Mutating a nanobody against VirG

The target is the two-component response regulator VirG from Tritonibacter multivorans, possibly a single domain of it: MAHVLVLEDDPGLRLVFAEALRRQGDRVDAVGSCAEAIAYLRCVCPSLVVLDLKIGSELSLSVADYAALRYPQLPVLCVTGCGMFAHGELFALSPNISCVLRKPVSIQDFRSTVQHMCTTLRCAAS

The starting nanobody, numbered sequentially along its chain, is: DVQLQESGGGLVQAGGSLRLSCAASGSILSFLSVGWWRQAPGKEREFVARIARGRSPNLADSVKGRFTISIDSAENTLALQMNRLKPEDTAVYYCFASSESFYWGQGTQVTVSS

Co-folded model of the target and the binder:
Amino acid sequence: MAHVLVLEDDPGLRLVFAEALRRQGDRVDAVGSCAEAIAYLRCVCPSLVVLDLKIGSELSLSVADYAALRYPQLPVLCVTGCGMFAHGELFALSPNISCVLRKPVSIQDFRSTVQHMCTTLRCAAS
Amino acid sequence: DVQLQESGGGLVQAGGSLRLSCAASGSILSFLSVGWWRQAPGKEREFVARIARGRSPNLADSVKGRFTISIDSAENTLALQMNRLKPEDTAVYYCFASSESFYWGQGTQVTVSS
């Protein structure tokens, strides 16, 4: 069982992601803005952050930067539909970004990736 | 709340150099990250360079080796030194700063003629 923070501004997709993880037994807190995500991380260290790179008209880089500063070992899964970065550039944006999924992403691939990261990447942090 | 103002844009011939500056209304060192994005006509805005607190600068592959990003803490400004400019560097360049919120400047035009 993992504790996952999901940042996704599309309310429908946010619910789909959260529900998919909750059905596999994870505790999920889901937020729709970078400000909410940072406020959450000020008080709580989850096991994993799922980060949609584009949030409204913004990029969620501030959330990745805050996580790297506050919780250097907290893994981040980046989910993105934008082509603003080459694949290697995404990993260079934050030391915490450990995996990238490109939209459209199947729910099965999403769940499998989260399970993998929670069993292999965060053992030292928790 | 935070105001960012770019300067230093202009017209330059290919192979030339320009230095952009970004002044911030608050302390530039207090942000989680600061940097530059650019947008060419008819294209999406693309990443150029940034400095995140406590880390080395991060530059887009297309500008590595030609551009340098730095902070002048005494002047409270972010700078982008652009060398060996190419026509494809023509764009409006935007300063950004991020904390709990994301702030953009108004943009400065850089035009590189062949």

All structures and binding outcomes here come from computation, and none has been measured.

The first design has valine in place of Leu32 in CDR1 and asparagine in place of Arg50 in CDR2. Set against the starting nanobody, its predicted binding is inferior. Leu32 originally rests on the target's Tyr66, while Arg50 forms a salt bridge with the target's Asp65 and a hydrogen bond to its Leu93 backbone. The variant cannot be placed reliably. Asparagine lacks arginine's reach and charge, a plausible cost, though valine may contribute.

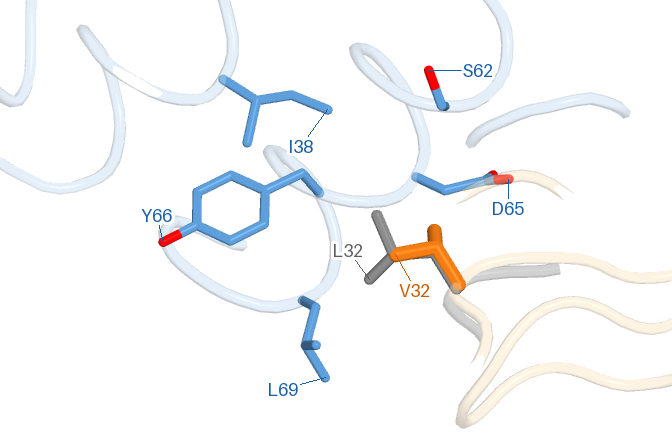
Valine in place of Leu32, overlaid on the earlier pose near Asp65 and Tyr66, with the old side chain gray, the new one orange and target residues blue. Throughout, dashed lines are the polar contacts of just the one model drawn; some don't hold up in repeat predictions, and the text doesn't count them.

Tyrosine in place of Ala52 and threonine in place of Arg55, both in CDR2, push predicted binding downward. Ala52 only grazes the target's Asp65, whereas Arg55 bonds to the target's Leu93 backbone and lies against Pro95. With no dependable model of the new complex, crowding by tyrosine cannot be separated from the change at 55.

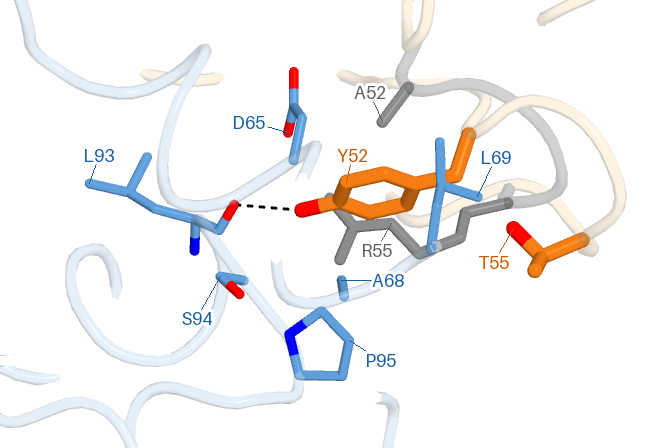
Tyrosine in place of Ala52 and threonine in place of Arg55, near the target's Asp65, Leu93 and Pro95.

With arginine in place of Phe102 in CDR3, the nanobody is a weaker predicted binder than the working design, still the original. The phenylalanine lies against the target's Glu58, so a positive charge might seem attractive. Yet no convincing arrangement emerges, suggesting that a nearby opposite charge is not enough.

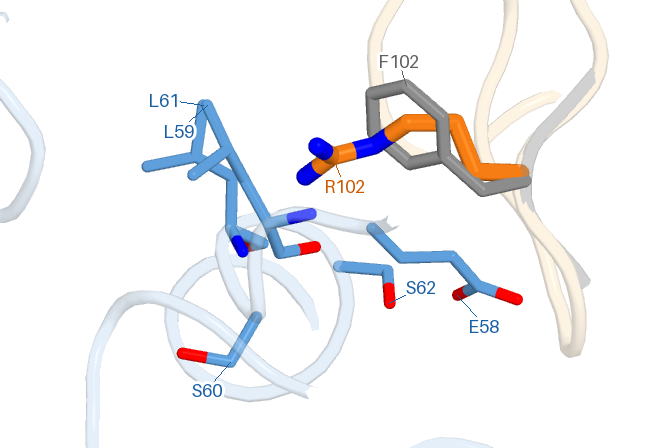
Arginine in place of Phe102, overlaid on the earlier pose beside the target's Glu58 and Leu59.

Given isoleucine in place of Arg53, serine in place of Arg55 and glycine in place of Glu100, the nanobody is expected to bind more loosely. Arg53 only brushes the target's Leu69, but Glu100 in CDR3 rests on the target's Ile38 and pairs with Arg42. Glycine can do neither, although the pose is uncertain and any of the mutations could be responsible.

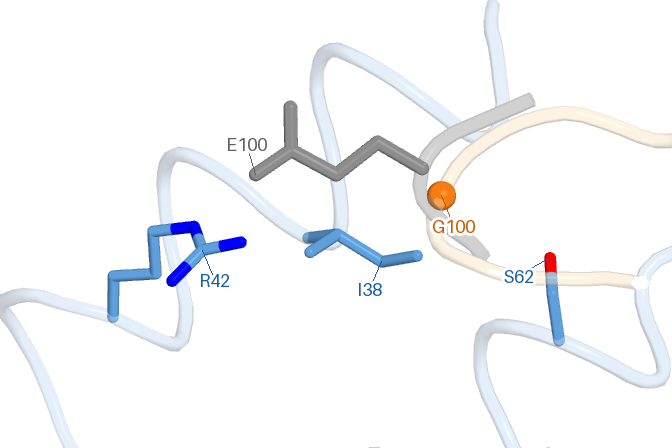
Glycine in place of Glu100, overlaid on the earlier pose near the target's Ile38 and Arg42.

With lysine in place of Leu32, glycine in place of Ser99 and arginine in place of Phe102, predicted binding strength seems lower. Ser99 in CDR3 only skims the target's Ile38 and Ser62. The other mutations put charges where hydrophobic side chains met the target's Tyr66 and Glu58. The placement is again unreliable, and arginine at 102 could suffice to explain the decline.

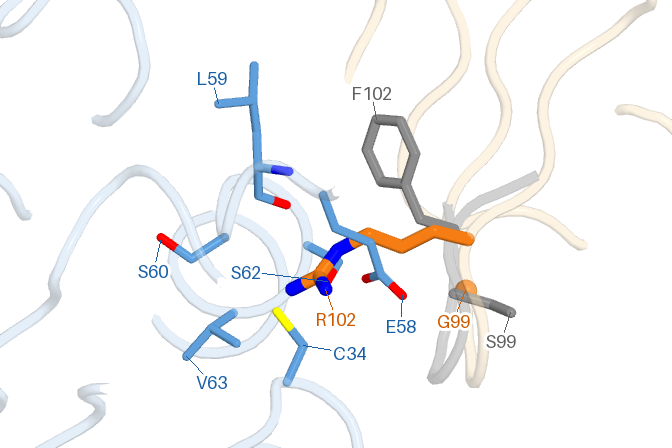
Arginine in place of Phe102 and glycine in place of Ser99, overlaid on the earlier pose near the target's Glu58 and Ser62.

What glycine in place of Arg50, tyrosine in place of Arg55 and leucine in place of Phe102 do to predicted binding is weaken it. Both arginines bonded to the target's Leu93 backbone, and losing Arg50 also removes its pairing with Asp65. That is a likely cost, but the new contacts remain unresolved.

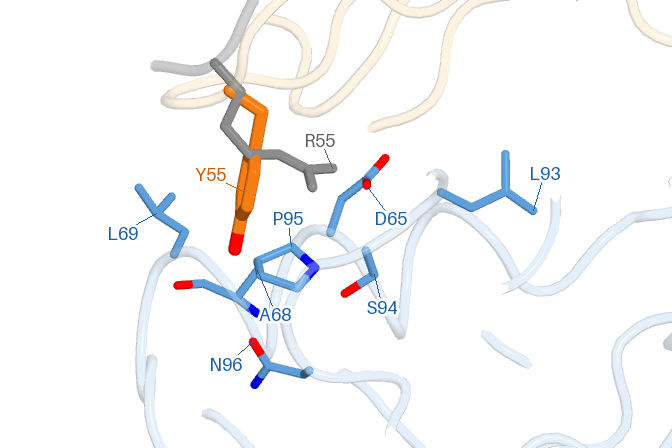
Tyrosine in place of Arg55, overlaid on the earlier pose near the target's Leu93 and Pro95.

Next, glutamine in place of Ala52, serine in place of Arg55 and arginine in place of Ser99 are set against the working design, and computed binding is inferior. Small side chains at the edge of contact grow, while the long one reaching the target's Leu93 and Pro95 shrinks. No trustworthy complex shows which matters.

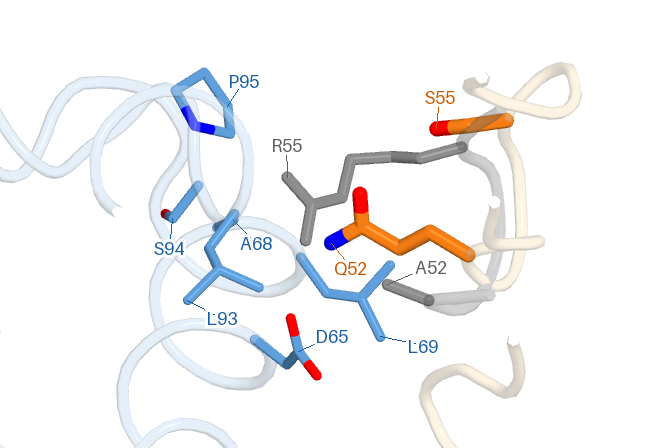
Serine in place of Arg55 and glutamine in place of Ala52, near the target's Asp65, Leu93 and Pro95.

Histidine in place of Ser99 leaves predicted binding about where it was. Like serine, it hardly meets the target's Ile38 and Ser62, so the ring apparently finds little to grip. The nanobody's Phe102 loses its contact with the target's Glu58, and the mutation is not kept.

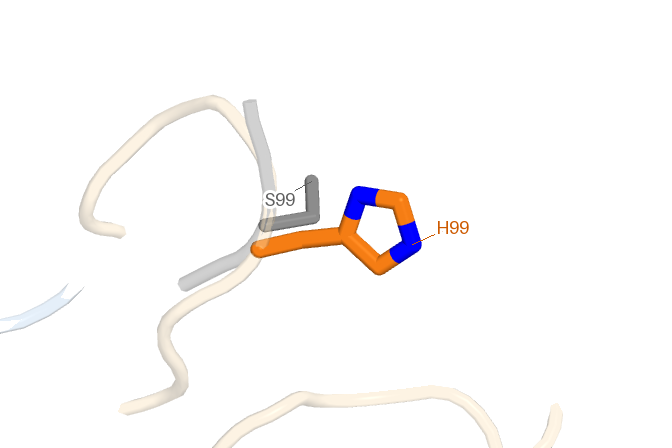
Histidine in place of Ser99, with no target residue close enough to be drawn.

The design with lysine in place of Asn58, arginine in place of Glu100 and tyrosine in place of Phe102 is a weaker predicted binder. Asn58 in CDR2 only lightly meets the target's Ala92 and Leu93. Reversing the charge at 100 could turn attraction to the target's Arg42 into repulsion, although no reliable pose confirms this.

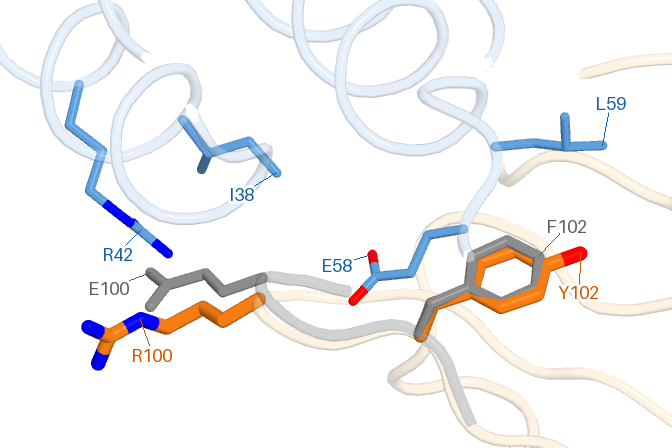
Tyrosine in place of Phe102 and arginine in place of Glu100, overlaid on the earlier pose near the target's Arg42 and Glu58.

With glycine in place of Arg53, histidine in place of Arg55 and isoleucine in place of Ser99, the nanobody is modelled as binding more loosely. Of the original residues, only Arg55 engages the target substantially, at Leu93 and Pro95. The variant's position is too uncertain to explain the result.

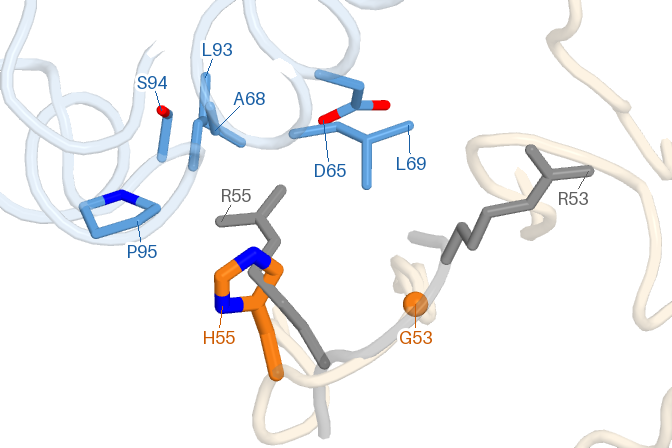
Histidine in place of Arg55 and glycine in place of Arg53, near the target's Leu69, Leu93 and Pro95.

For glutamine in place of Asn58 and methionine in place of Phe96, predicted binding strength seems higher. Glutamine, one methylene longer, turns a glancing contact into packing against the target's Ala92 and Leu93, with a hydrogen bond to the Ala92 backbone. Meanwhile the nanobody's Arg50 stops packing against Leu93, and its Ser98 leaves the target's Ser62. Position 96 in CDR3 makes no lasting contact either way, so glutamine is the likelier contributor, though untested alone. Both mutations enter the working design.

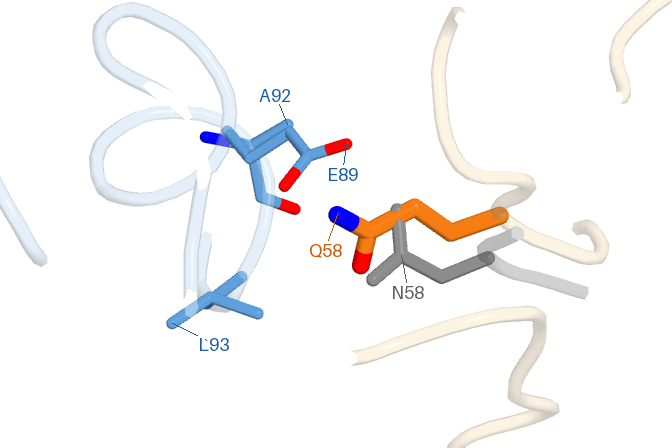
Glutamine in place of Asn58, beside the target's Ala92 and Leu93.

What aspartate in place of Phe102 does to predicted binding is strengthen it. In the working design the ring lies against the target's Leu59 and Leu61. Aspartate instead sits against the target's Glu58 and hydrogen-bonds to the Leu59 backbone. A short acceptor that reaches the main chain apparently suits this loop, despite the neighboring negative charge. The mutation is kept.

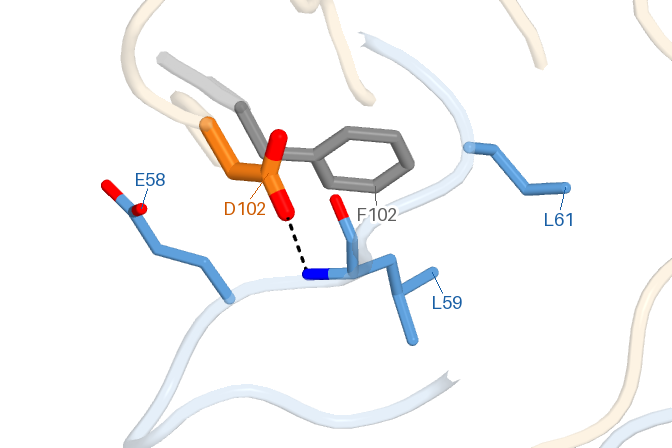
Aspartate in place of Phe102, with the target's Glu58, Leu59 and Leu61.

Serine in place of Leu29, proline in place of Ala52 and phenylalanine in place of Gly54 give predicted binding superior to the working design's. Position 29 in CDR1 stays out of contact, and proline grazes the target's Asp65 as alanine did. Phe54 in CDR2, however, reaches the target's Leu69, offering hydrophobic surface that glycine could not. The nanobody's Phe47 and Arg50 gain contacts with the target's Glu89 and Leu61 respectively, while Gln58 loses its bond to Ala92. The ring is a plausible source of the gain, and all three mutations carry forward.

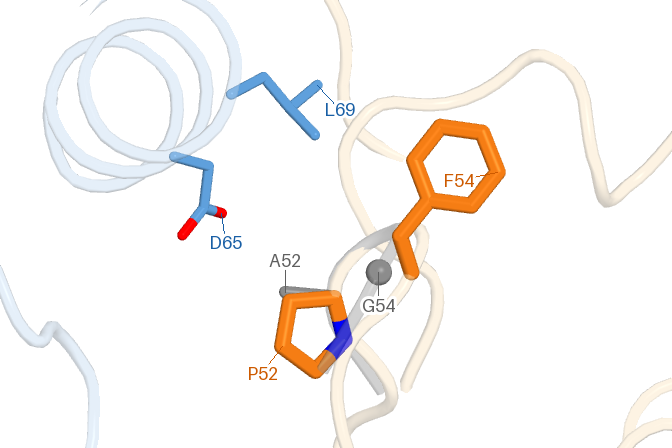
Proline in place of Ala52 and phenylalanine in place of Gly54, near the target's Asp65 and Leu69.

Tyrosine in place of Arg55, now on its own, pushes predicted binding sharply downward. Here the arginine pairs with the target's Asp65, bonds to the Leu93 backbone and touches Pro95, and tyrosine retains only the last. The nanobody's Gln58 regains its bond to the target's Ala92, but Phe47 leaves Glu89, and Asp102 loses a backbone hydrogen bond to Glu58. The cost may reflect the missing polar contacts, the ring's rigid bulk, or both.

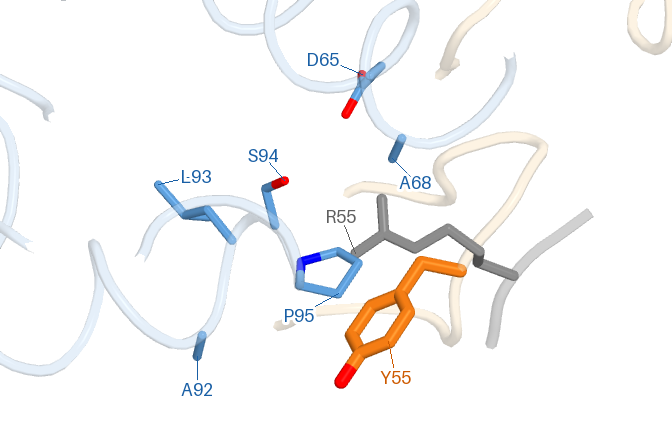
Tyrosine in place of Arg55, near the target's Asp65, Leu93 and Pro95.

The design with tryptophan in place of Leu32, methionine in place of the nanobody's Leu59 and glycine in place of Ser99 is a weaker predicted binder. Tryptophan keeps leucine's contacts with the target's Ser62 and Tyr66 and adds Ile38 and Leu69, while position 59 stays out of contact. But the backbone hydrogen bond that Ser99 now makes to the target's Ser62 disappears, and Glu100 lifts off the target's Ala35 and Ile38. Despite some new contacts elsewhere, disturbing CDR3 may cost more than the larger ring brings.

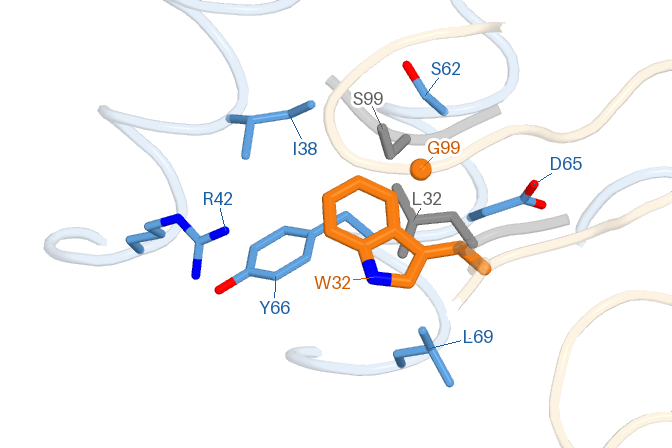
Tryptophan in place of Leu32 and glycine in place of Ser99, near the target's Ile38, Ser62 and Tyr66.

With valine in place of Arg50, alanine in place of Phe54 and lysine in place of Ser99, the nanobody is predicted to bind far more loosely, and no credible pose remains. Valine cannot reproduce arginine's bonds to the target's Asp65 and Leu93, and alanine gives up the ring against Leu69. Every replacement of Arg50 has fared poorly, though always alongside other mutations.

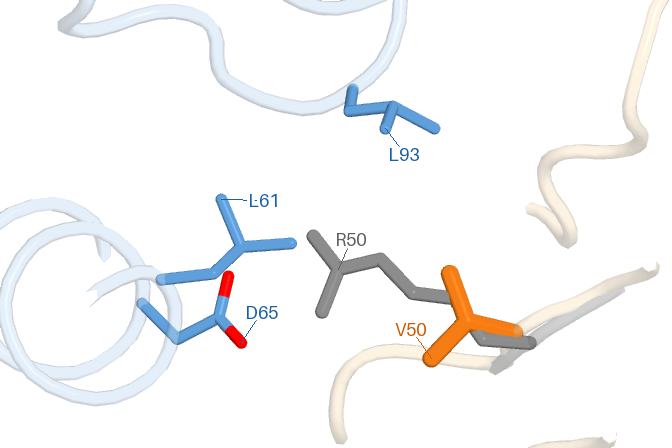
Valine in place of Arg50, overlaid on the earlier pose near the target's Leu61, Asp65 and Leu93.

With glycine in place of Arg55, glycine in place of Ser56 and arginine in place of Ser101, predicted binding strength seems higher. Neither glycine holds a steady contact, and position 101 still only brushes the target's Glu58. Arg55's interactions vanish, as do contacts from the nanobody's Glu44 to the target's Met84 and from its Asp61 to Glu89, the latter including a close approach of like charges. Phe54, however, spreads onto the target's Asp65, Ala68 and Pro95. The glycines probably give it room and flexibility to settle where arginine was, which a tyrosine at 55 would not. All three mutations are kept.

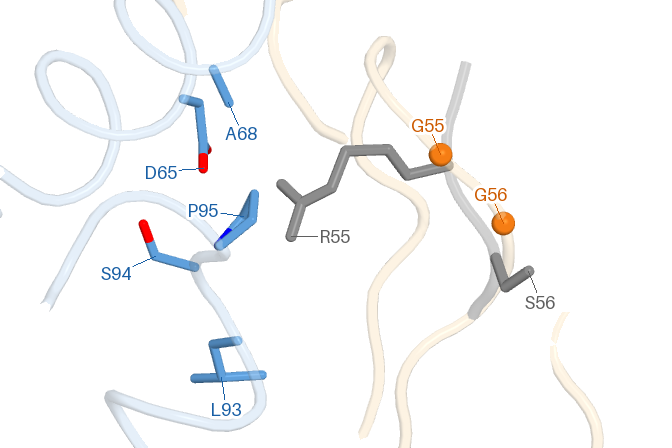
Glycines in place of Arg55 and Ser56, near the target's Asp65, Ala68 and Pro95.

This last design is the best overall, with a confidently modelled interface and far better predicted binding than the start. It carries Ser29, Pro52, Phe54, Gly55, Gly56, Gln58, Met96, Arg101 and Asp102: DVQLQESGGGLVQAGGSLRLSCAASGSISSFLSVGWWRQAPGKEREFVARIPRFGGPQLADSVKGRFTISIDSAENTLALQMNRLKPEDTAVYYCMASSERDYWGQGTQVTVSS

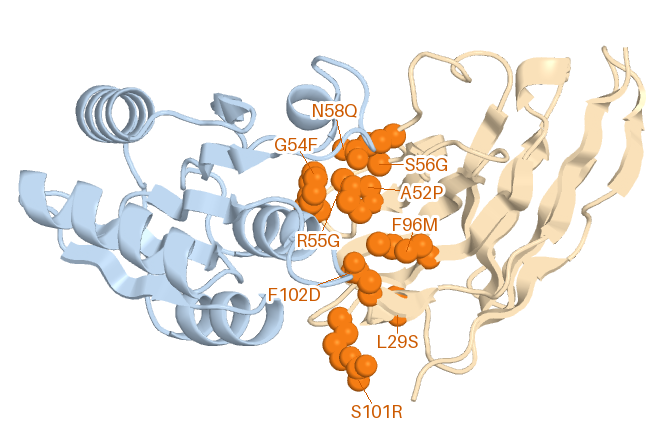
The final complex, with the target pale blue, the nanobody pale orange and side chains that differ from the start as orange spheres.

On this target, the predictions favor a long positive side chain at nanobody position 50, bridging the target's Asp65 and Leu93 backbone, and glutamine at 58, also reaching Leu93. They favor an aromatic ring at 54 over the target's Ala68, Leu69 and Pro95, with glycines following it. In CDR3, they favor an acid at 100 facing the target's Arg42, a short acceptor at 102 for its Leu59 backbone, and serine retained at 99. The nanobody's Leu32 covers the target's Tyr66, while framework Trp37 and Phe47, never varied, supply aromatic contact around the target's Met84 and Phe85. The predictions argue against arginine at 102 and tyrosine at 55 and, less firmly because other mutations came with them, against shortening Arg50 or removing the acid at 100.